The starting design was an antibody Fv modelled against a pentapeptide repeat-containing protein from Chryseobacterium, with its loops lying across a row of the target's strands.

Target: MENRFNLYSAIREKSNYTAEDLPGFNETEFNNLVIRSLNLDDLISVKSRYSHVEFNGTSLYSAYFVQTSFQECIFQNVDFTKSNLNNTSFTLCSFISCSFASAEIMGAEITACSFRKCNFKDIIFCDNIIHDTQFEITDHSFSVINDNTEKNVVWLFDQKI

Starting design: VH: EVKLVESGGDLVKPGGSLKLSCAASGFSFRFYWMSWVRQTPDKRLEWVATIEFNSDETYYPDSVKGRFTISRDNAKNTLYLQIDSLKSEDTAIYFCARERVSSPMEYWGQGTSVTVSS VL: DIVMTQSPATLSVTPGDRVSLSCRASQTIGKYLHWYQQKSHESPRLLIKFVNHLESGIPSRFSGSGSGSDFTLSINSVEPEDVGVYYCQNNKDDRYTFGGGTKLEIK

Co-folded model of the target and the binder:
Amino acid sequence: MENRFNLYSAIREKSNYTAEDLPGFNETEFNNLVIRSLNLDDLISVKSRYSHVEFNGTSLYSAYFVQTSFQECIFQNVDFTKSNLNNTSFTLCSFISCSFASAEIMGAEITACSFRKCNFKDIIFCDNIIHDTQFEITDHSFSVINDNTEKNVVWLFDQKI
Amino acid sequence: EVKLVESGGDLVKPGGSLKLSCAASGFSFRFYWMSWVRQTPDKRLEWVATIEFNSDETYYPDSVKGRFTISRDNAKNTLYLQIDSLKSEDTAIYFCARERVSSPMEYWGQGTSVTVSS
Amino acid sequence: DIVMTQSPATLSVTPGDRVSLSCRASQTIGKYLHWYQQKSHESPRLLIKFVNHLESGIPSRFSGSGSGSDFTLSINSVEPEDVGVYYCQNNKDDRYTFGGGTKLEIK
């Protein structure tokens, strides 16, 4: 029987948690949660599944989400700086004013997602399969964005269009 | 199947108030932005309100600001539009519409008719 | 507010014709331009998003082009079911404005 971390208990305590202080998020399912204003820097959540989860004003700096799936999730004002999102799956997700600066997204599947006013500075974004997705990017300087398979994908780069 | 059903349209007098509803089904309502767009008798389309996921942000054109209030109840999958101080130019068919962030209005309801007349 | 101007107001065509509908924005809107079709007694239906990306289920005879402030919707072979009013719409900066529409008729 696998342990499950109770995220809404952490939210209710309103404590400043780090990944070192919390039970592991690995191989776990999270459903119908709202996570606000938490510091989850260095979080390790691999092979997990998030469904109908909202992250709002939350730091995921240097977090590690390898092989994790997200379905119908909202990320608003989330810091993914230096995070590893390799081999993830995003379906029907929205990212609003998020930073992916220096993040890695390789081998991901991204379907029916929206990225609005997101920062892609120094991102490594390669070898992804992307369908029906819009990217509105505020900064893509020094990014490596190549070798992606795209169908019905829109790229809107701020200040250059 | 995605469905948006508006209700609450009526014949009302100038200066009155009206509250429109939009019942949503067939999708995860909470995870979409929602809008109201009206169509006046001359067939012009006019956007009148947009609301984000949790009612944290609302947007209105200047023409209706202060008189129109958009709201949502995510537990009931219902969108609302409160219209105060009704004017004859508010006569229109009011549609609710679903949108994804950074996307236009991808699904529209069938509309509800509002007539403002003395 | 950004004013969207469509021309012509009415376009009468024969089935099989290639047609083009114009939309002009009062200032540059980049790629934040979308097209809707409204058939008689129906609600509007999204056709094309971000200038030239067809919405799922829309026939390939529809296409869009343009950039900045000047945009065109094209139908490369009009069919009788294409009768209706076509609206362009900008959504730059979370403010939405619609053009006045172009009515497409069959002769």

Residues are numbered sequentially along each chain, not by an antibody convention. VH CDR-H1 and CDR-H2 covered the end of the site around target E72, I74 and I96, while CDR-H3 occupied the middle, near target S114. VL reached target E136, V154 and L156 at the other end, and VL D94 formed a salt bridge with target R116. All structures here were generated by a model, and all effects on binding were computed from them rather than measured. Each mutant was compared with the parent, the best design up to that point.

The first mutant combined VH W33F and VH R100F. W33 had rested against target R116, and R100 had lain against target A112 and hydrogen-bonded to its backbone. The double change seemed to help predicted binding, and this mutant became the parent. F33 now met target I96, while F100 lay along target A112, C113 and S114. Flat nonpolar rings may have suited this surface better than a bulky indole and a flexible cation, although neither substitution could be credited alone.

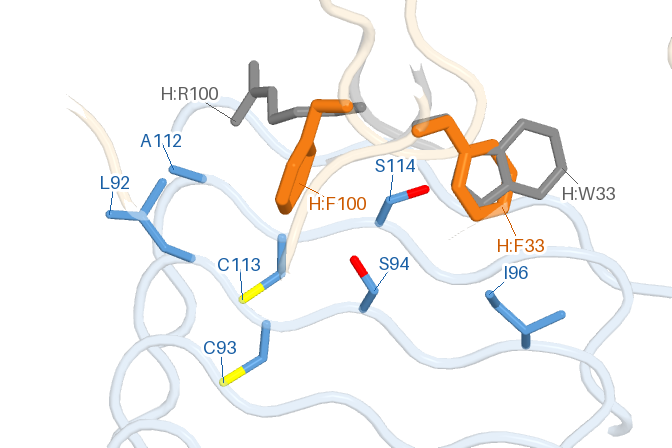
VH W33F and R100F with target I96, A112, C113 and S114, showing old side chains in gray, new ones in orange and target residues in blue. In every panel, a dashed line is a polar contact in that particular model; the discussion ignores those that don't recur across predictions.

VL H53Q altered a CDR-L2 histidine that had contacted target N152 and V154. It appeared that the substitution left predicted affinity higher, so it was carried forward. Q53 touched only N152, while VL K31 picked up V154 and VH S102 gained a hydrogen bond to target R116. A flexible amide may have fitted this edge more easily than a ring, but the contacts offered no clear explanation.

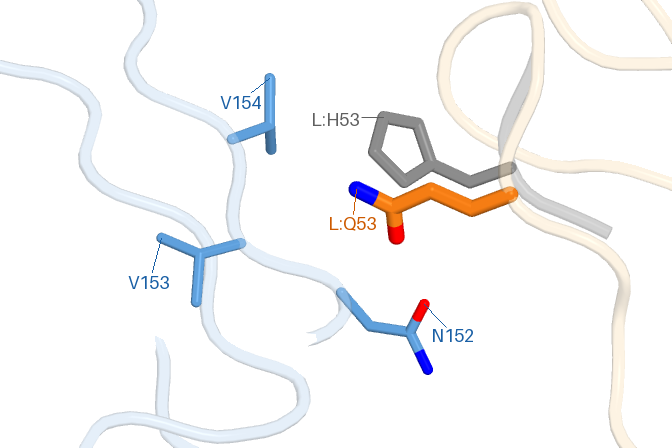
VL H53Q with target N152, V153 and V154.

VH F31I replaced a CDR-H1 ring that had spread over target H52, E72, C73 and I74. With this substitution, the modelled association seemed to improve, and the mutant became the parent. I31 kept only E72 and I74, and VH F100 gained target C93. The VH S102 bond to target R116 disappeared, as did a salt bridge between VH R30 and target E54. A smaller aliphatic side chain perhaps let the neighboring loops settle better, even though it touched less of the target itself.

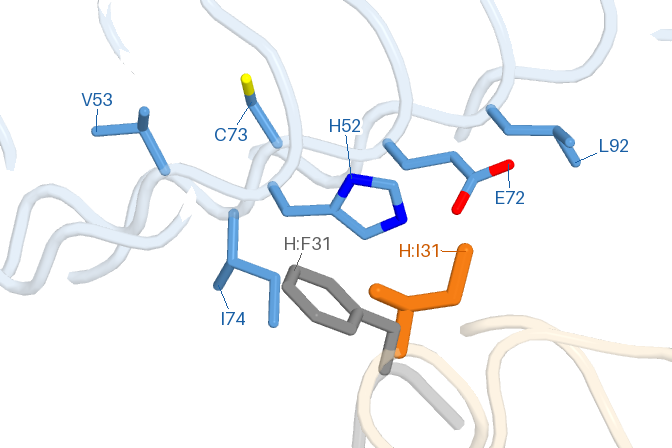
VH F31I with target H52, E72, C73 and I74.

The next mutant carried VH E52L, VH E99L, VL G30D and VL Y32R. In the parent, VH E52 had formed a salt bridge with target R116, and VL Y32 had hydrogen-bonded to target E136 and leaned on L156. VH E99 and VL G30 had made no consistent contact. For this variant, predicted binding probably improved, and all four substitutions were kept.

R32 formed a salt bridge with target E136 while retaining L156, which D30 also reached. L52 only grazed target R116, and L99 stayed out of contact. Hydrogen bonding to target S114 passed from VH V101 to VH S102. The new charge pair, the added cover for L156 or the removal of partly buried acids could each have contributed.

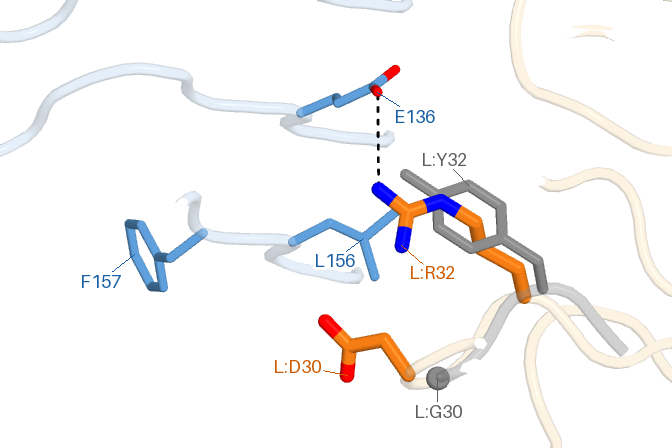
VL Y32R and G30D with target E136, L156 and F157.

VH S102A removed the hydroxyl from a serine that had bonded to target S114 through both backbone and side chain. This substitution tended to leave predicted binding alone, and the parent was retained. A102 preserved the backbone bond, and VL F50 gained contact with target L156. The hydroxyl was apparently dispensable, perhaps because its bond merely replaced one to water.

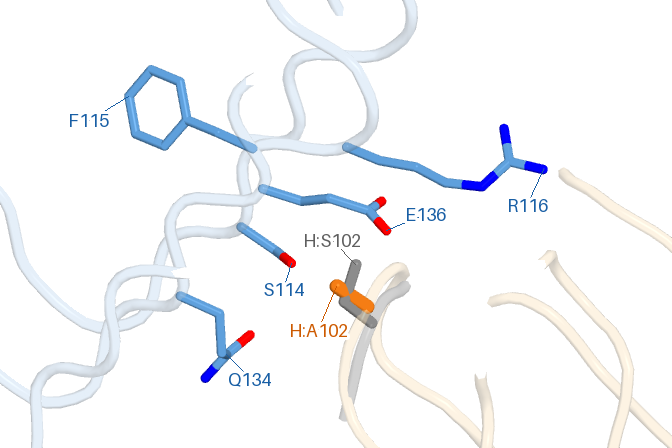
VH S102A with target S114, R116, Q134 and E136.

Another mutant joined VH I31F and L52I with VL R32Y and Q53H. I31 had touched target E72, L52 had skimmed R116, R32 had paired with E136 and touched L156, and Q53 had met N152. The combined change seemed to hurt predicted binding badly, and it was dropped. F31 and H53 regained their broader contacts, Y32 hydrogen-bonded to target E136, and I52 brushed target Q76. Meanwhile, VH F100 lost target C93 and VH S102 lost its bonds to target S114. Undoing two individually favorable substitutions probably explained part of the decline, with contacts at the edges apparently coming at the expense of the center.

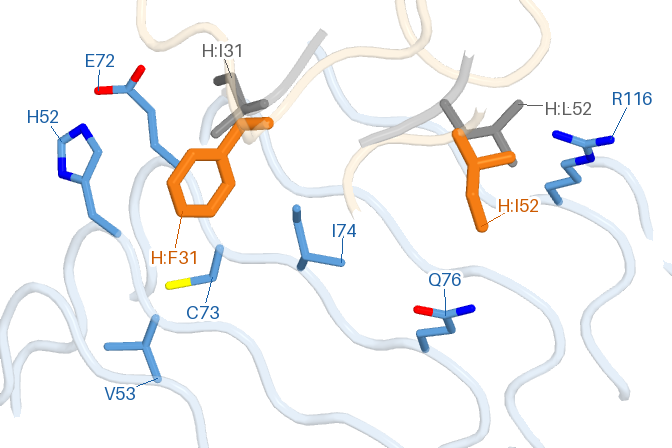
VH I31F and L52I with target H52, E72, I74, Q76 and R116.

VH V101S was paired with VL F50T. V101 had nestled among target I96, S114 and R116, and F50 had covered target Q134 and V154. It appeared that the pair left predicted affinity far lower, and neither was kept. S101 offered only a hydrogen bond to S114, T50 reached only V154, and VH S103 lost its bond to target Q134. Small polar side chains probably could not replace the lost nonpolar packing, though the share of each position was unknown.

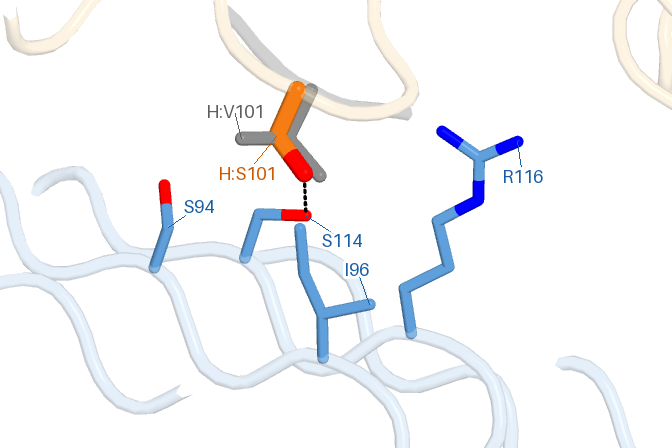
VH V101S with target S94, I96, S114 and R116.

VL R32Y was then tested alone, changing the arginine that had formed a salt bridge with target E136 and lain against L156. With tyrosine, the computed association seemed to hold, and the parent stayed. Y32 hydrogen-bonded to E136 and touched both residues, while VH S102 lost its side-chain bond to target S114. A long side chain able to donate a hydrogen bond was apparently enough, so the salt bridge was unlikely to explain the earlier four-substitution gain by itself.

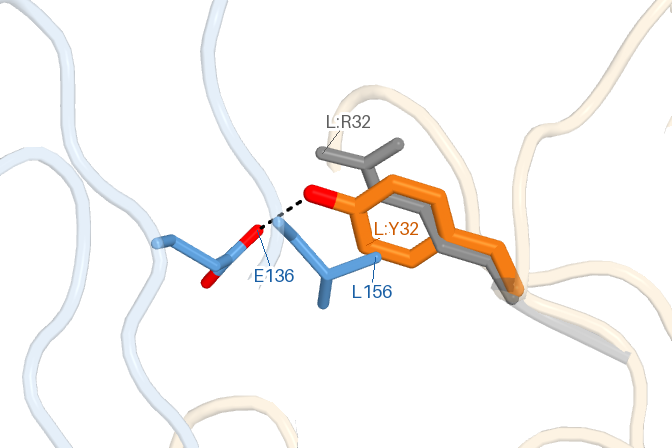
VL R32Y with target E136 and L156.

VH I31F and F100R were combined with VL Q53H and R95Q. I31 had contacted target E72, F100 had stretched across L92, C93, C113 and S114, and Q53 had touched N152. R95 had had no regular partner. For this variant, predicted binding probably deteriorated sharply, and it was set aside. R100 hydrogen-bonded to the backbone of target A112 and D132 but gave up the ring's contacts. F31 and H53 spread out again, Q95 stayed clear, and VH S102 let go of target S114. Losing the central ring plausibly added to the cost of the other two reversions.

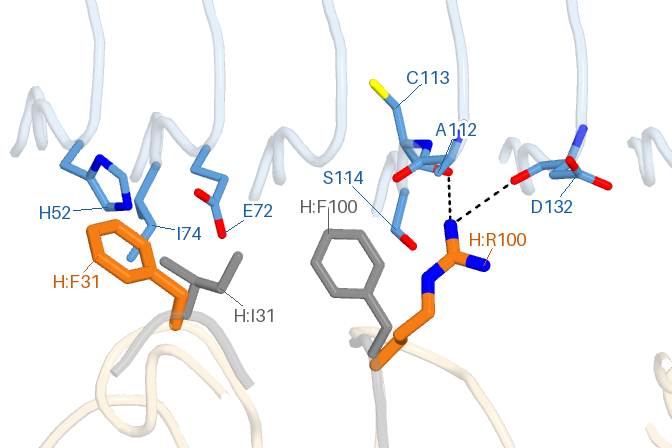
VH F100R and I31F with target E72, I74, A112, S114 and D132.

VH F100Y added a hydroxyl to the ring that had lain over target L92, C93, C113 and S114. This substitution tended to leave computed binding as it was, so F100 remained. Y100 kept most of the packing and hydrogen-bonded to the backbone of target L92, C93 and S94. Those bonds may only have repaid the cost of taking the hydroxyl out of water, which suggested that the shared ring was the useful part.

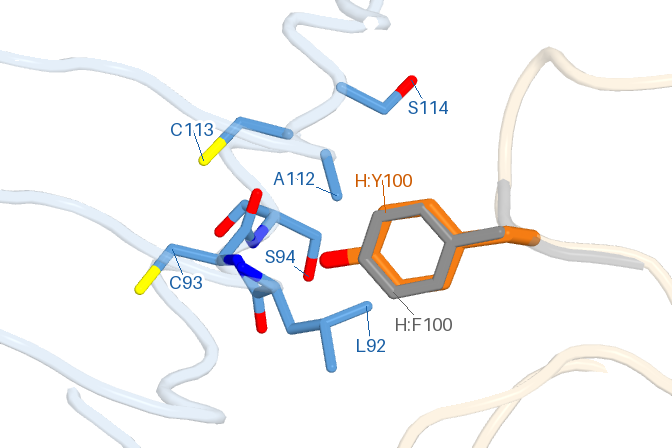
VH F100Y with target L92, C93, S94, C113 and S114.

VH R30P changed a CDR-H1 residue that had only brushed target I74. The change seemed to do nothing to predicted binding and was not adopted. P30 made the same marginal contact. This position appeared peripheral enough to tolerate both loss of charge and a stiffer backbone.

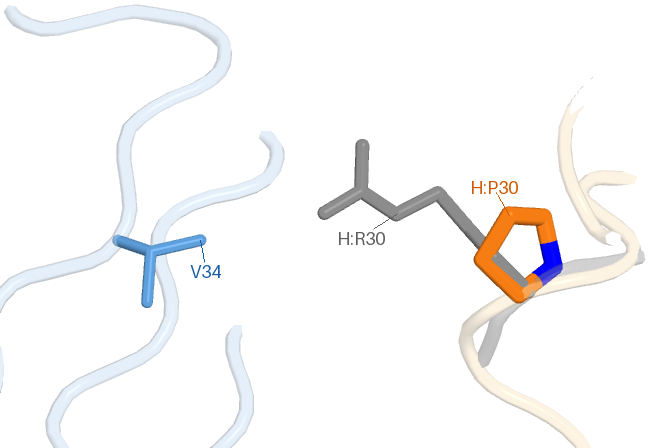
VH R30P with target V34.

VH R30G, I31F and F33W came together with VL R95Q. R30 had grazed target I74, I31 had touched E72 and F33 had met I96, while R95 had made no lasting contact. It appeared that this set left predicted affinity lower, and the parent stood. F31 contacted target E72 and I74, and W33 contacted I96 and R116, while G30 and Q95 added nothing. VH V101 lost target I96, and VH S102 lost its bonds to target S114. The larger CDR-H1 rings may have nudged CDR-H3 out of place.

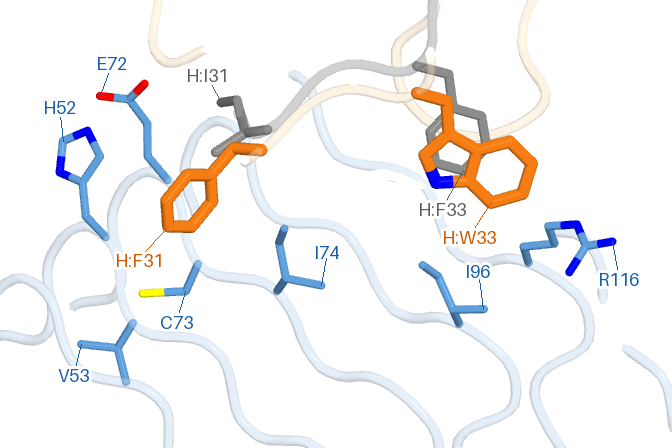
VH I31F and F33W with target E72, I74, I96 and R116.

A further mutant carried VH F33L, F100G and S102I with VL D30N. F33 had touched target I96, F100 had covered the patch around C93 and C113, S102 had bonded to S114, and D30 had met L156. With these substitutions, the modelled association seemed to deteriorate, and they were discarded. L33 and G100 made no stable contact, and N30 scarcely reached target L156. I102 exchanged hydrogen bonds for packing against target S114, R116 and Q134, which probably could not make up for the missing rings.

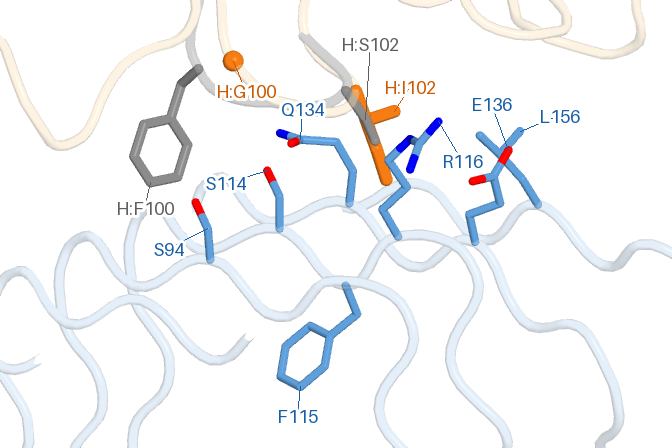
VH S102I and F100G with target S94, S114, R116 and Q134.

VH I31L moved the branch point of the side chain that had touched target E72. For this variant, predicted binding probably persisted unchanged, and I31 was kept. L31 reached target E72, I74 and L92, while VH F100 lost target C93. Either medium-sized aliphatic residue seemed to suit the position, and extra contacts again brought no evident benefit.

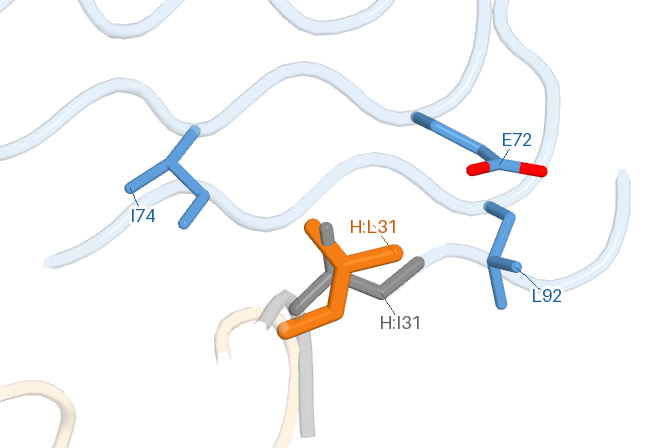
VH I31L with target E72, I74 and L92.

VH I31V and Y59R were joined with VL D30E and F50L. I31 had contacted target E72, Y59 had skimmed R116, D30 had touched L156, and F50 had covered Q134 and V154. This combination tended to worsen predicted binding greatly and was not kept. V31 reached target E72, I74 and L92, but R59 and E30 had no consistent partners, and L50 retained only V154. VH S102 and S103 lost their bonds to target S114 and Q134. This was another steep decline that included removal of the VL F50 ring, which pointed to its importance without isolating it.

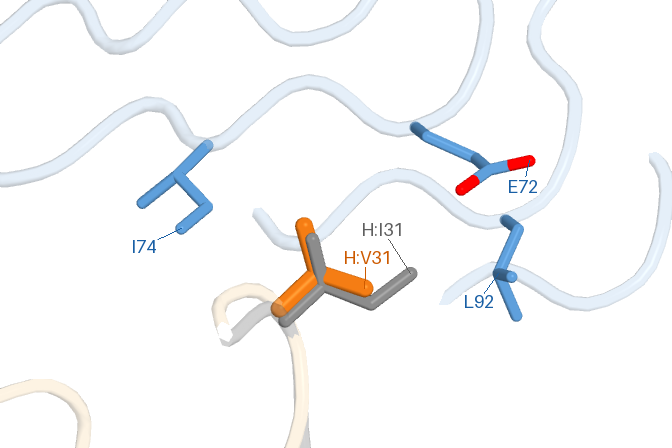
VH I31V with target E72, I74 and L92.

VH S103I replaced a serine that had hydrogen-bonded to target Q134. The change seemed to make no difference to predicted binding, so the parent remained. I103 and VH S102 both rested against Q134, while VH F100 lost target C93 and VH V101 lost target I96. The new packing may have roughly balanced what was given up.

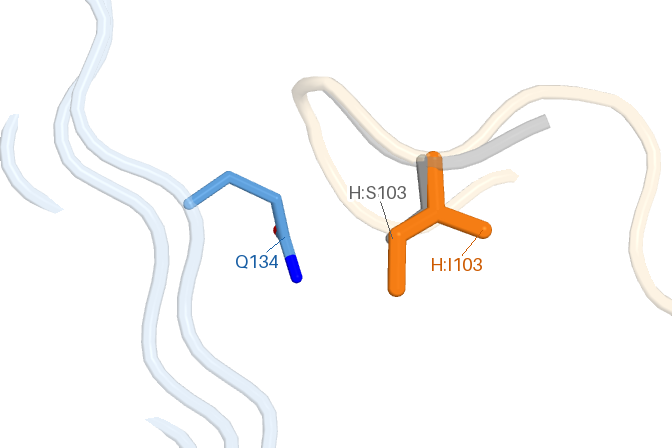
VH S103I with target Q134.

VH I31G and Y32F were combined with VL D30Y and R32G. In VH, I31 had touched target E72 and Y32 had grazed L92. In VL, D30 and R32 had both met target L156, and R32 had paired with E136. It appeared that the set left predicted affinity far lower, and it was dropped. The modelled complex was too uncertain for new contacts to be assigned. Placing glycine at both ends of the interface may have removed anchors and loosened the loops, but that remained conjecture.

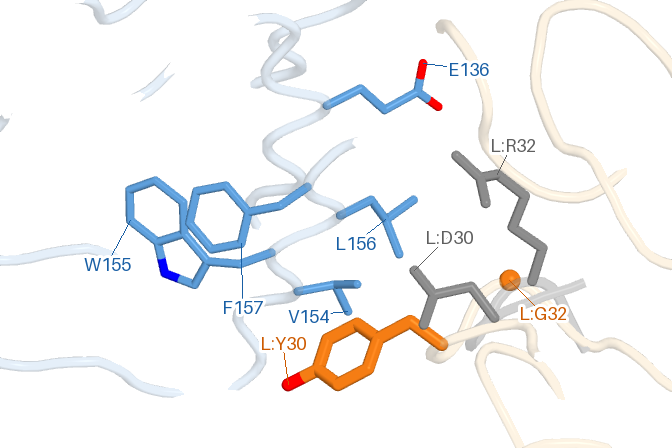
VL D30Y and R32G with target E136, V154 and L156.

The best design was therefore the parent established by the fourth mutant, carrying VH F31I, W33F, E52L, E99L and R100F with VL G30D, Y32R and H53Q. Its predicted binding was far better than that of the starting design, and its interface was modelled with confidence.

Final design: VH: EVKLVESGGDLVKPGGSLKLSCAASGFSFRIYFMSWVRQTPDKRLEWVATILFNSDETYYPDSVKGRFTISRDNAKNTLYLQIDSLKSEDTAIYFCARLFVSSPMEYWGQGTSVTVSS VL: DIVMTQSPATLSVTPGDRVSLSCRASQTIDKRLHWYQQKSHESPRLLIKFVNQLESGIPSRFSGSGSGSDFTLSINSVEPEDVGVYYCQNNKDDRYTFGGGTKLEIK

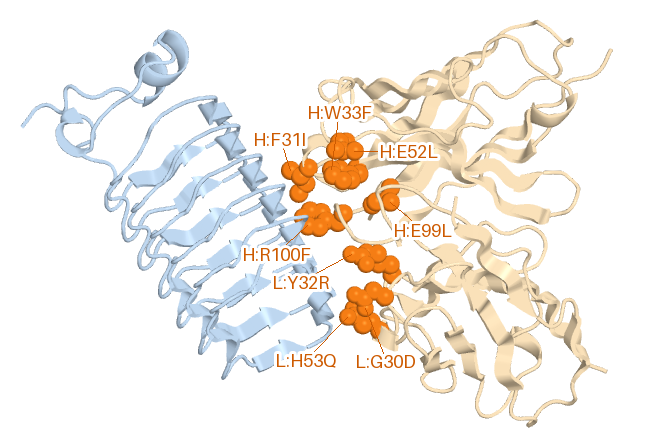
The whole final complex, with the target in pale blue, the binder in pale orange and side chains that differ from the start as orange spheres.

Overall, the predictions favored nonpolar packing at the center of this site. That meant phenylalanine or tyrosine at VH 100 over target L92, C113 and S114, with VH F33, F53 and V101 around target I96. Toward the other end, the better designs kept VL F50 over target Q134 and V154. Support for most of these positions came from combined substitutions or retained contacts. Single substitutions favored isoleucine or leucine over phenylalanine at VH 31, beside target E72, and glutamine over histidine at VL 53, beside target N152.

Polar contacts allowed more freedom. Arginine or tyrosine at VL 32 served target E136 and L156, serine or alanine at VH 102 kept the backbone bond to target S114, and VH 30 and 103 tolerated very different side chains. The salt bridge from VL D94 to target R116 persisted but was never tested. The predictions argued against combinations that restored bulky rings to CDR-H1, stripped the packing from VH 100, VH 101 or VL 50, or put glycine at contact positions, and they gave little reward for extra hydrogen bonds or contacts alone.